Interviewer: The target is UPF0102 protein J5692_05175 from Bacteroidales, possibly just one domain of it: MDATGKRGEDAAALWLESRGHSILSRNWRGGRVELDIVSIDPEGIHFVEVKSRTAPVMADPAVNVNYAKQQHLVAAARKWLKGNPAFGDHEIFFDIITVIFDHKETHINYYRQAFIPTYA

The starting design is a 76-residue minibinder: MDSVSLDTDDPLVQRLLAAHIEFLEAARDLDDPEGRRKARAVVARFGELLRELEVTRPEDVEVFERVSERMRAVLQ

Modelled complex:
Amino acid sequence: MDATGKRGEDAAALWLESRGHSILSRNWRGGRVELDIVSIDPEGIHFVEVKSRTAPVMADPAVNVNYAKQQHLVAAARKWLKGNPAFGDHEIFFDIITVIFDHKETHINYYRQAFIPTYA
Amino acid sequence: MDSVSLDTDDPLVQRLLAAHIEFLEAARDLDDPEGRRKARAVVARFGELLRELEVTRPEDVEVFERVSERMRAVLQ
């Protein structure tokens, strides 16, 4: 992960903590799959994708997750849960955080439940 | 939808972000006295940095104050 990606992920983790999340995993790898941040809040477990960009951007980074990426994230989440059985009864969310570096301002935006898995 | 703006190029903000990561690492096993001791030291340093930030960038303080409160609660 490059320096921009690391800075974005660090900022996202801090922000999630400030919003009542506890960070369970960062940069988790389970064989061929990986997860940026796994967190928990009162509503359940969040699998959070972090998208970092350096300004200028014409629009917010794409928060739509294509089907192939959704399948990848669902597979990663299942593997994480299998290895962490204490969390098996929680609700599951797939979220996005965008981090835009813009001179002296870094803009962090949280998109809760960016997609809902079909036939999960 | 929630959002925030921070100056992540500011040296104090960078030190606060790094301290948060140090806390997460030290707090992996709070039953370990060494881990708990390191976590307490990081929280104290986070508080000192936060007081400095209040002077130079008060607009960024609220996010870090929330994190500080949560870190202290974990150690209670």

How does it sit on the target?

Designer: All structures and outcomes here are computed predictions, untested by experiment. The binder's short strand pairs with a target strand, with backbone hydrogen bonds from binder D2, V4 and L6 to target Y110, I108 and T106. Its first and third helices cover a target helix, where binder L17, H20, V63, F64 and V67 surround target L14.

Interviewer: Start with F64I, replacing the ring that rests on target L14. In your opinion, does it push affinity up or down?

Designer: Down, and sharply, in the prediction. No reliable bound arrangement emerges. Isoleucine is also hydrophobic, but it probably cannot fill the space of a flat aromatic ring. F64 stays.

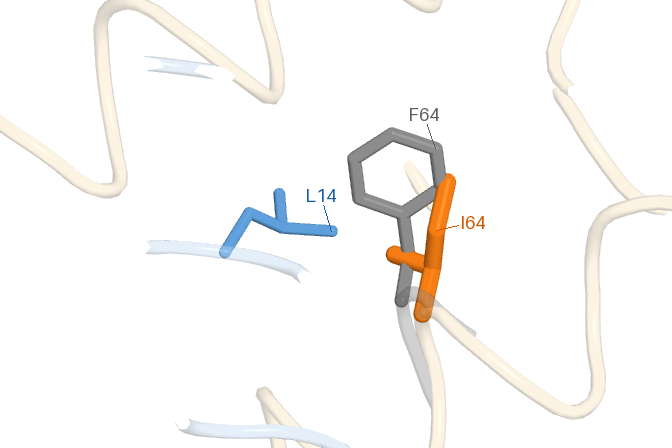
F64I beside target L14, with the old side chain gray, the new one orange and the target blue. Throughout, dashed lines are the polar contacts of just the one model drawn; the discussion ignores those that don't recur across predictions.

Interviewer: Binder S5 grazes the target strand, while binder T8, in the following loop, hydrogen-bonds to target R7 and T106. Does S5L+T8Y raise, lower or preserve binding?

Designer: It lowers predicted binding greatly, leaving the binder's placement uncertain. Tyrosine may be too bulky to reproduce threonine's close hydrogen bonds, though the leucine could also contribute. Neither is kept.

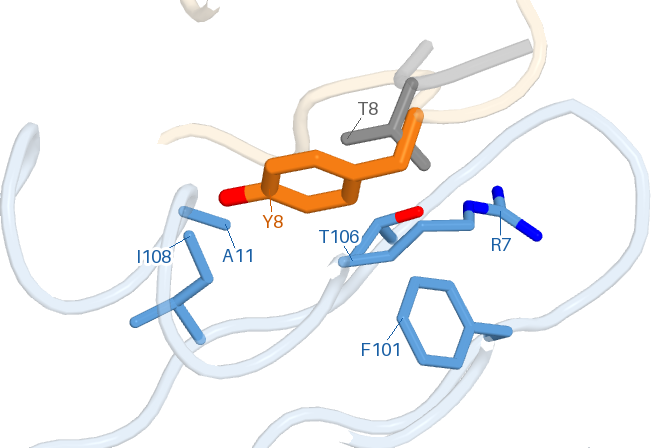
T8Y, overlaid on the earlier pose, near target R7, F101 and T106.

Interviewer: Binder L6 pairs with the backbone of target T106, and binder L17 leans on target L14. Assume L6K+L17Q is introduced. Is binding predicted to drop?

Designer: Yes, steeply, with no dependable complex to inspect. Making both leucines polar may weaken packing at the interface or within the binder, but I can't separate their effects. Both leucines remain.

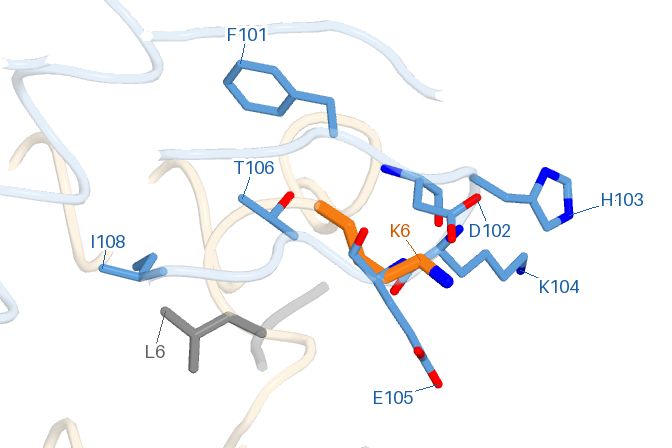
L6K, superimposed on the earlier pose, near target F101, T106 and I108.

Interviewer: In the binder's loops, D9 forms a salt bridge with target R7, and R57 brushes target K104. How does D9Y+R57W compare with the best design so far?

Designer: It probably underperforms by a wide margin, so it is dropped. Its docking is too uncertain to read contacts from. Tyrosine cannot supply a negative charge for target R7, which may matter, as may the added bulk of both rings.

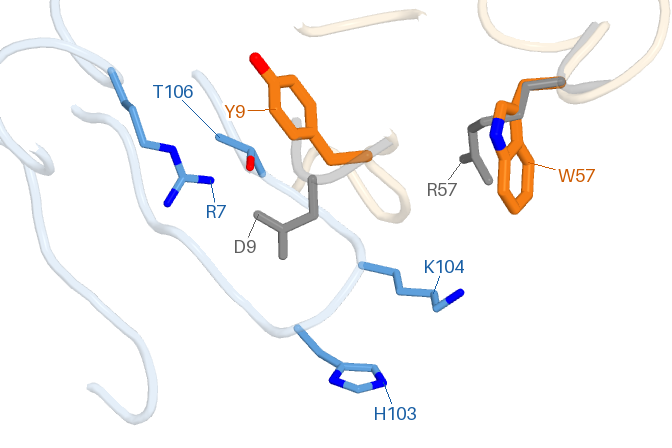
D9Y+R57W, placed on the earlier pose, with target R7, H103, K104 and T106.

Interviewer: Besides its backbone bond, binder D2 touches target W15 and forms a salt bridge with target R19. Suppose I say D2H would impair recognition. True?

Designer: True, predicted recognition suffers badly. Histidine keeps the backbone bond to target Y110 but loses the other contacts. That suggests a small acidic side chain suits this spot, and D2 stays.

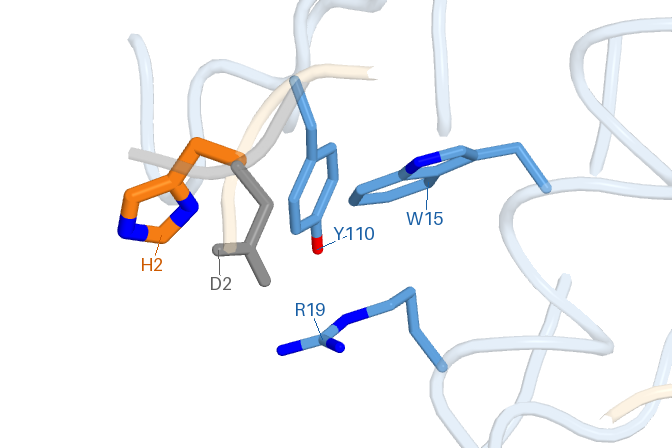
D2H with target W15, R19 and Y110.

Interviewer: I'm thinking about I21A, in the binder's first helix, where isoleucine presses against target D10. Worth it?

Designer: Probably, yes. A large gain in binding is predicted. Alanine only skims target D10 and R26, but binder L17 now reaches D10, binder T8 settles against target R7, and binder M1 meets target N109. Binder V63 leaves target L14. My inference is that removing a bulky hydrophobic group beside a carboxylate lets the helix seat better. This becomes the best design so far.

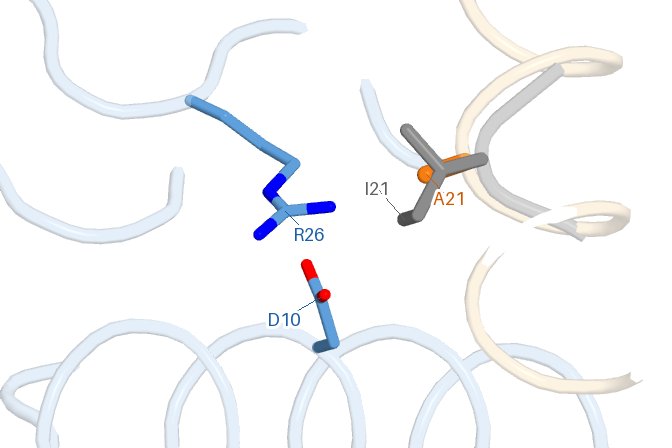
I21A with target D10 and R26.

Interviewer: On that background comes S5T+A18D. Binder S5 has only glancing contacts, and A18, in the first helix, has no steady partner. Would you expect affinity to go up or down?

Designer: Up, according to the prediction. Threonine rests on target E105 and hydrogen-bonds to target H107, and its branched shape generally suits strands. The new aspartate forms a salt bridge with target K6, despite lying near the negative target D10. Either mutation could account for the gain, and both carry forward with I21A.

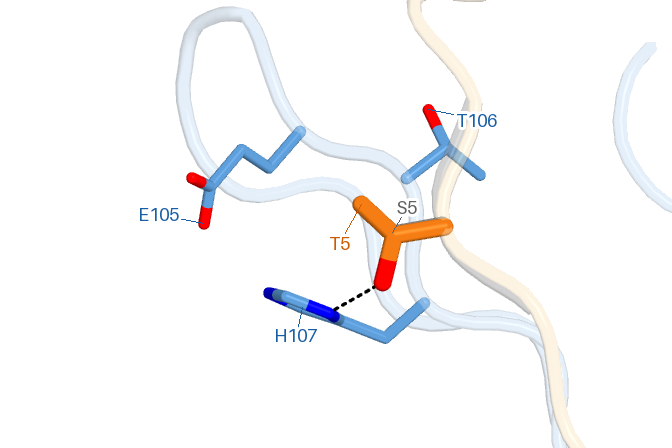
S5T alongside target E105, T106 and H107.

Interviewer: Binder L50, in the second helix, has no lasting target contact. Binder R70, in the third, hydrogen-bonds to target S22 and the backbone of target E17, G20 and H21. Tell me whether L50V+R70K raises, lowers or preserves binding.

Designer: It preserves predicted binding. Valine makes no steady contact either. Lysine loses the backbone bonds but keeps the one to target S22 and lies against target E17 and S22, which may compensate. With no clear gain, the pair is left out.

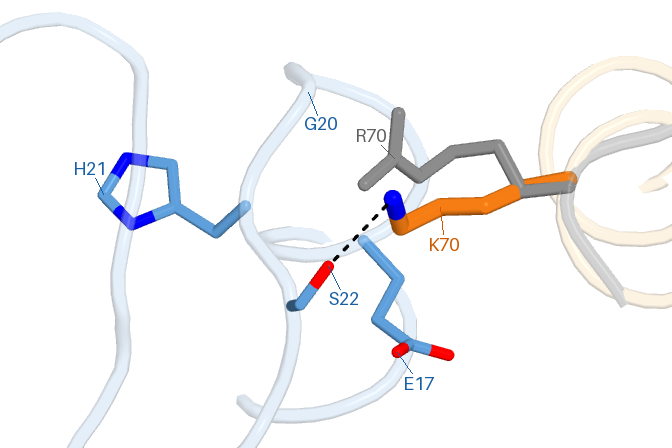
R70K with target E17, G20, H21 and S22.

Interviewer: Binder T5 contacts target E105 and H107, and F46 reaches target L14 from the second helix. If T5Q+F46T goes in, is binding predicted to drop?

Designer: Yes, heavily. Glutamine touches target H107 without the hydrogen bond, and T46 makes no steady contact. Binder V63 returns to target L14, while binder T8 stops resting on target R7. Losing an aromatic ring beside L14 is a plausible cause, but so is the strand change. Neither is adopted.

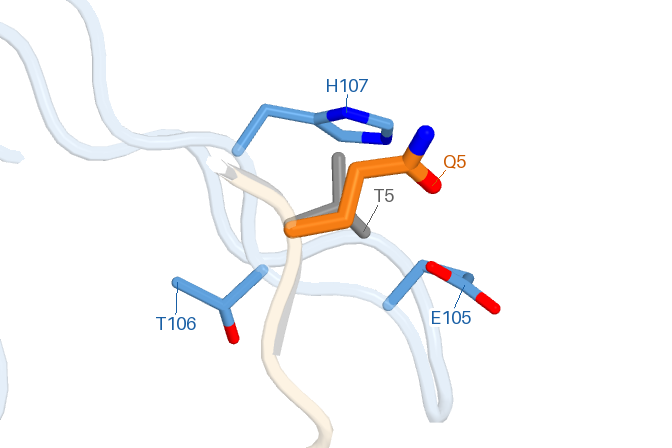
T5Q next to target E105, T106 and H107.

Interviewer: Binder M1 has no stable target contact in the best design so far. How would you evaluate M1S against that design?

Designer: It probably matches it. Serine touches target Y111, but a contact at a presumably mobile chain end seems to add little. M1 stays.

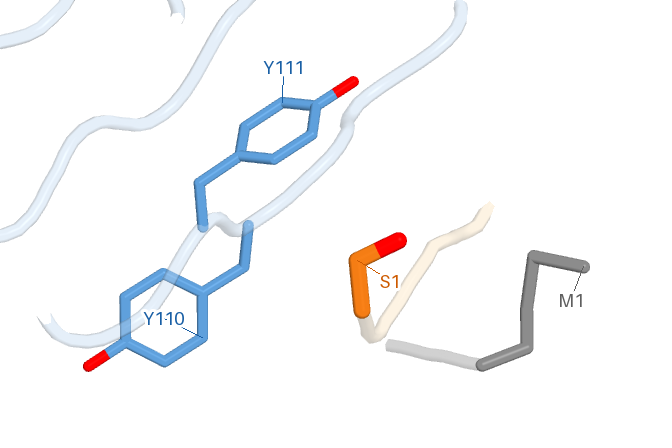
M1S near target Y110 and Y111, with the old binder overlaid on the new pose.

Interviewer: Binder D2 holds target R19 and Y110, and binder F64 covers target L14. True or false: D2N+F64Q would impair recognition?

Designer: True, recognition is predicted to weaken, so the pair is discarded. Asparagine keeps the backbone bond but loses the salt bridge, while glutamine still touches target L14. Elsewhere, binder D18 loses its bridge to target K6 and binder R70 gains one to target E17. The missing charge and ring may both matter, though the contacts don't explain why this is milder than the earlier single mutations at these positions.

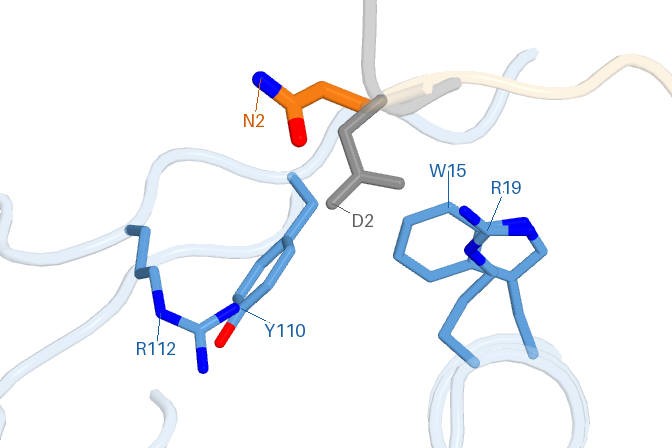
D2N with target W15, R19, Y110 and R112.

Interviewer: What about L16A? That leucine in the binder's first helix has no regular target partner. Worth it?

Designer: Not for binding, as no real change is expected. Alanine hardly reaches target L14, and target E17 trades packing with binder H20 for packing and a salt bridge with binder R70. The position seems peripheral, and L16 remains.

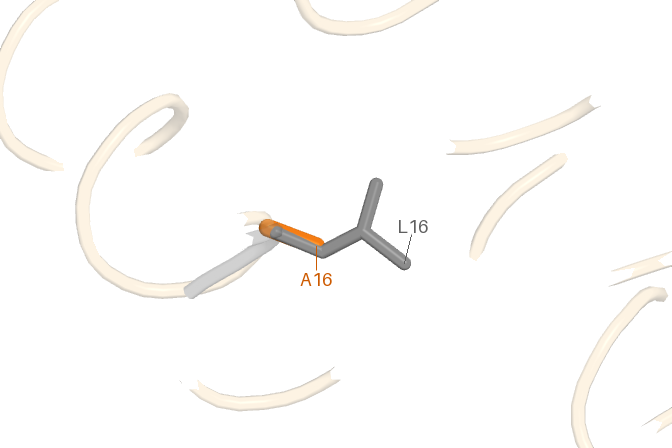
L16A, with no target residue near enough to be drawn.

Interviewer: This round is L6T+H20L. Binder L6 pairs with target T106, while binder H20 lies over target A13, L14 and E17 and hydrogen-bonds to that glutamate. Your view: affinity up or down?

Designer: Far down, as modelled, and no trustworthy pose results. Leucine cannot make histidine's side-chain hydrogen bond, which may contribute. Threonine could still pair through its backbone, but might pack differently. Both mutations are set aside.

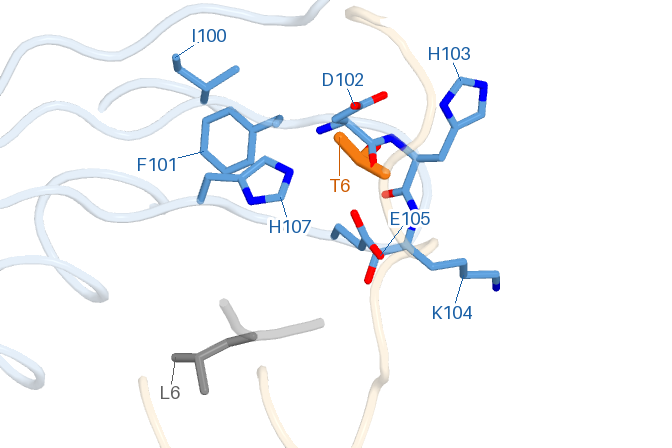
L6T, overlaid on the earlier pose, near target F101, K104, E105 and H107.

Interviewer: Back to the binder's ring at position 64, against target L14. Does F64L raise, lower or preserve binding?

Designer: It lowers predicted binding greatly. Leucine still touches target L14, and binder R66 even gains a hydrogen bond to the backbone of target S18, so the contacts alone don't explain it. Together with isoleucine and glutamine, it suggests that phenylalanine's particular shape matters more than hydrophobicity. F64 is retained.

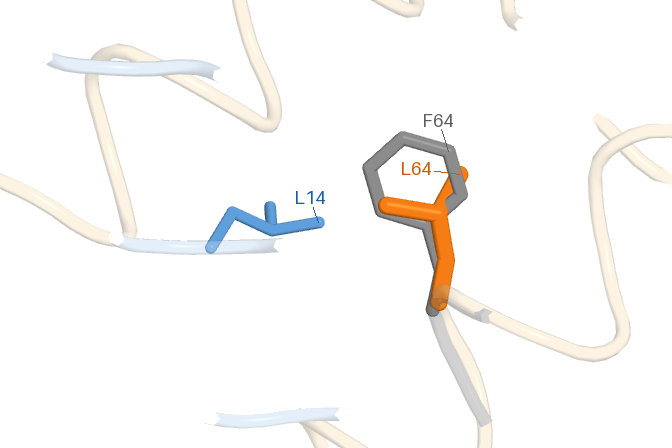
F64L beside target L14.

Interviewer: Assume T5E+H20N, changing the binder's threonine at target E105 and H107 and its histidine at target A13, L14 and E17. Is a drop predicted?

Designer: Yes, binding is predicted to fall. Glutamate keeps a hydrogen bond to target H107 but puts negative charge beside target E105. Asparagine still touches target L14 and bonds to E17, yet covers less of that helix, although binder L24 now meets E17. Repulsion, reduced packing or both could be responsible. Neither carries forward.

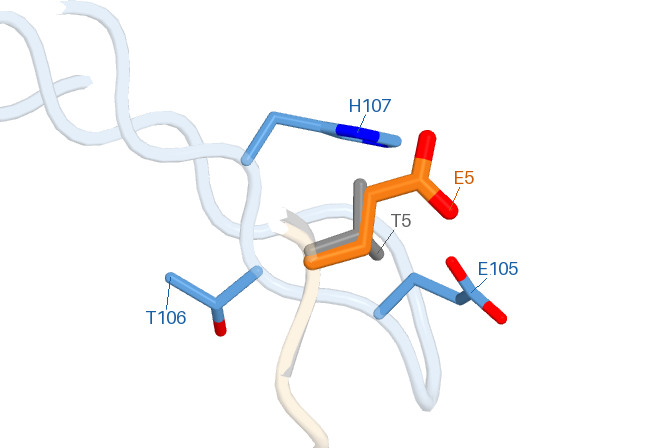
T5E facing target E105, T106 and H107.

Interviewer: Binder D31 sits in a loop without a consistent target contact. Evaluate D31R against the best design so far.

Designer: It probably performs about the same. Arginine finds no steady partner either, so the charge reversal is likely too remote to matter. D31 stays.

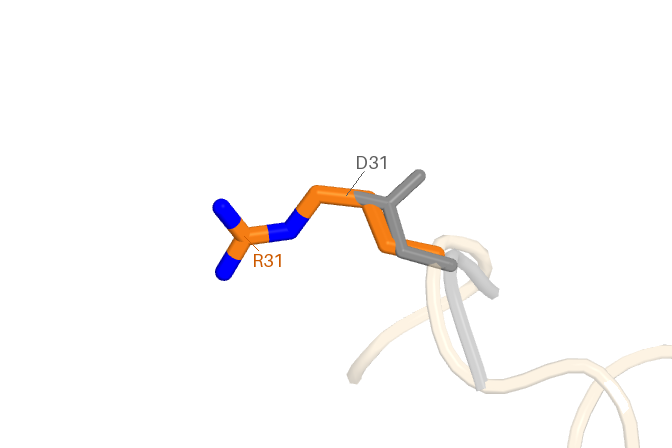
D31R, with no target residue within drawing range.

Interviewer: In the third helix, binder R66 touches target S18 near the positive target R19, and binder V67 nestles against target L14, E17 and S18. R66V+V67S would impair recognition. True?

Designer: True, and the predicted loss is large, with no convincing bound arrangement. Any relief of charge repulsion appears outweighed. Serine may weaken the hydrophobic cover over target L14, and neither new residue favors a helix. The pair is rejected.

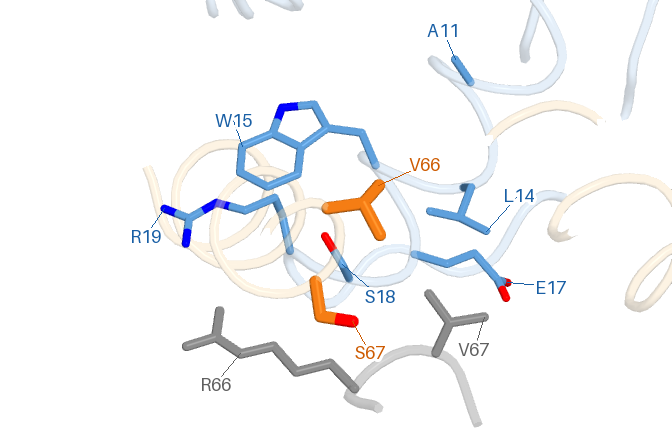
R66V+V67S, superimposed on the earlier pose, with target L14, E17, S18 and R19.

Interviewer: I'm considering L6N+L24Y. Binder L6 bonds to the backbone of target T106, and L24, in the first helix, rests on target I23. Worth it?

Designer: Probably not, since binding is predicted to fall sharply. The binder has no well-defined placement. Tyrosine may crowd target I23, or position 6 may need leucine's packing, as every pair that replaces it fares badly. Neither is kept.

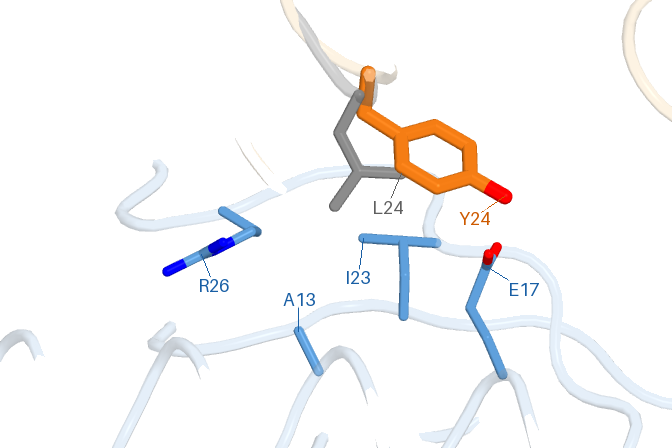
L24Y, placed on the earlier pose, near target A13, E17, I23 and R26.

Interviewer: Which design comes out best overall?

Designer: The one carrying S5T+A18D+I21A. It has a confidently modelled interface and is predicted to bind far better than the start: MDSVTLDTDDPLVQRLLDAHAEFLEAARDLDDPEGRRKARAVVARFGELLRELEVTRPEDVEVFERVSERMRAVLQ

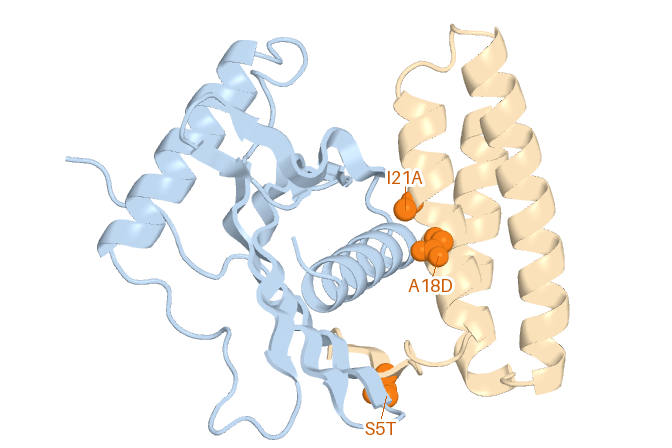
The final complex, with the target pale blue, the binder pale orange and the side chains of S5T, A18D and I21A as orange spheres.

Interviewer: So what does this target want from a binder?

Designer: The predictions favor a paired strand and a hydrophobic cover over target L14. Binder D2, V4 and L6 provide the backbone pairing, while binder L17, F46, F64 and V67 provide the cover. Around these, binder H20 and R70 hydrogen-bond to target E17, and aspartates at binder positions 2, 9 and 18 meet target R19, R7 and K6.

Single mutations give the firmest advice for the binder: aspartate over histidine at 2, alanine over isoleucine at 21, and phenylalanine over leucine or isoleucine at 64. T5 and D18 are favored as a pair. Other paired mutations argue, less directly, against replacing binder L6 or H20, making the cover polar, putting an acid beside target E105, or adding large rings at binder positions 8, 9 and 24. The changes tried at binder positions 1, 16, 31, 50 and 70 are tolerated, with no predicted gain.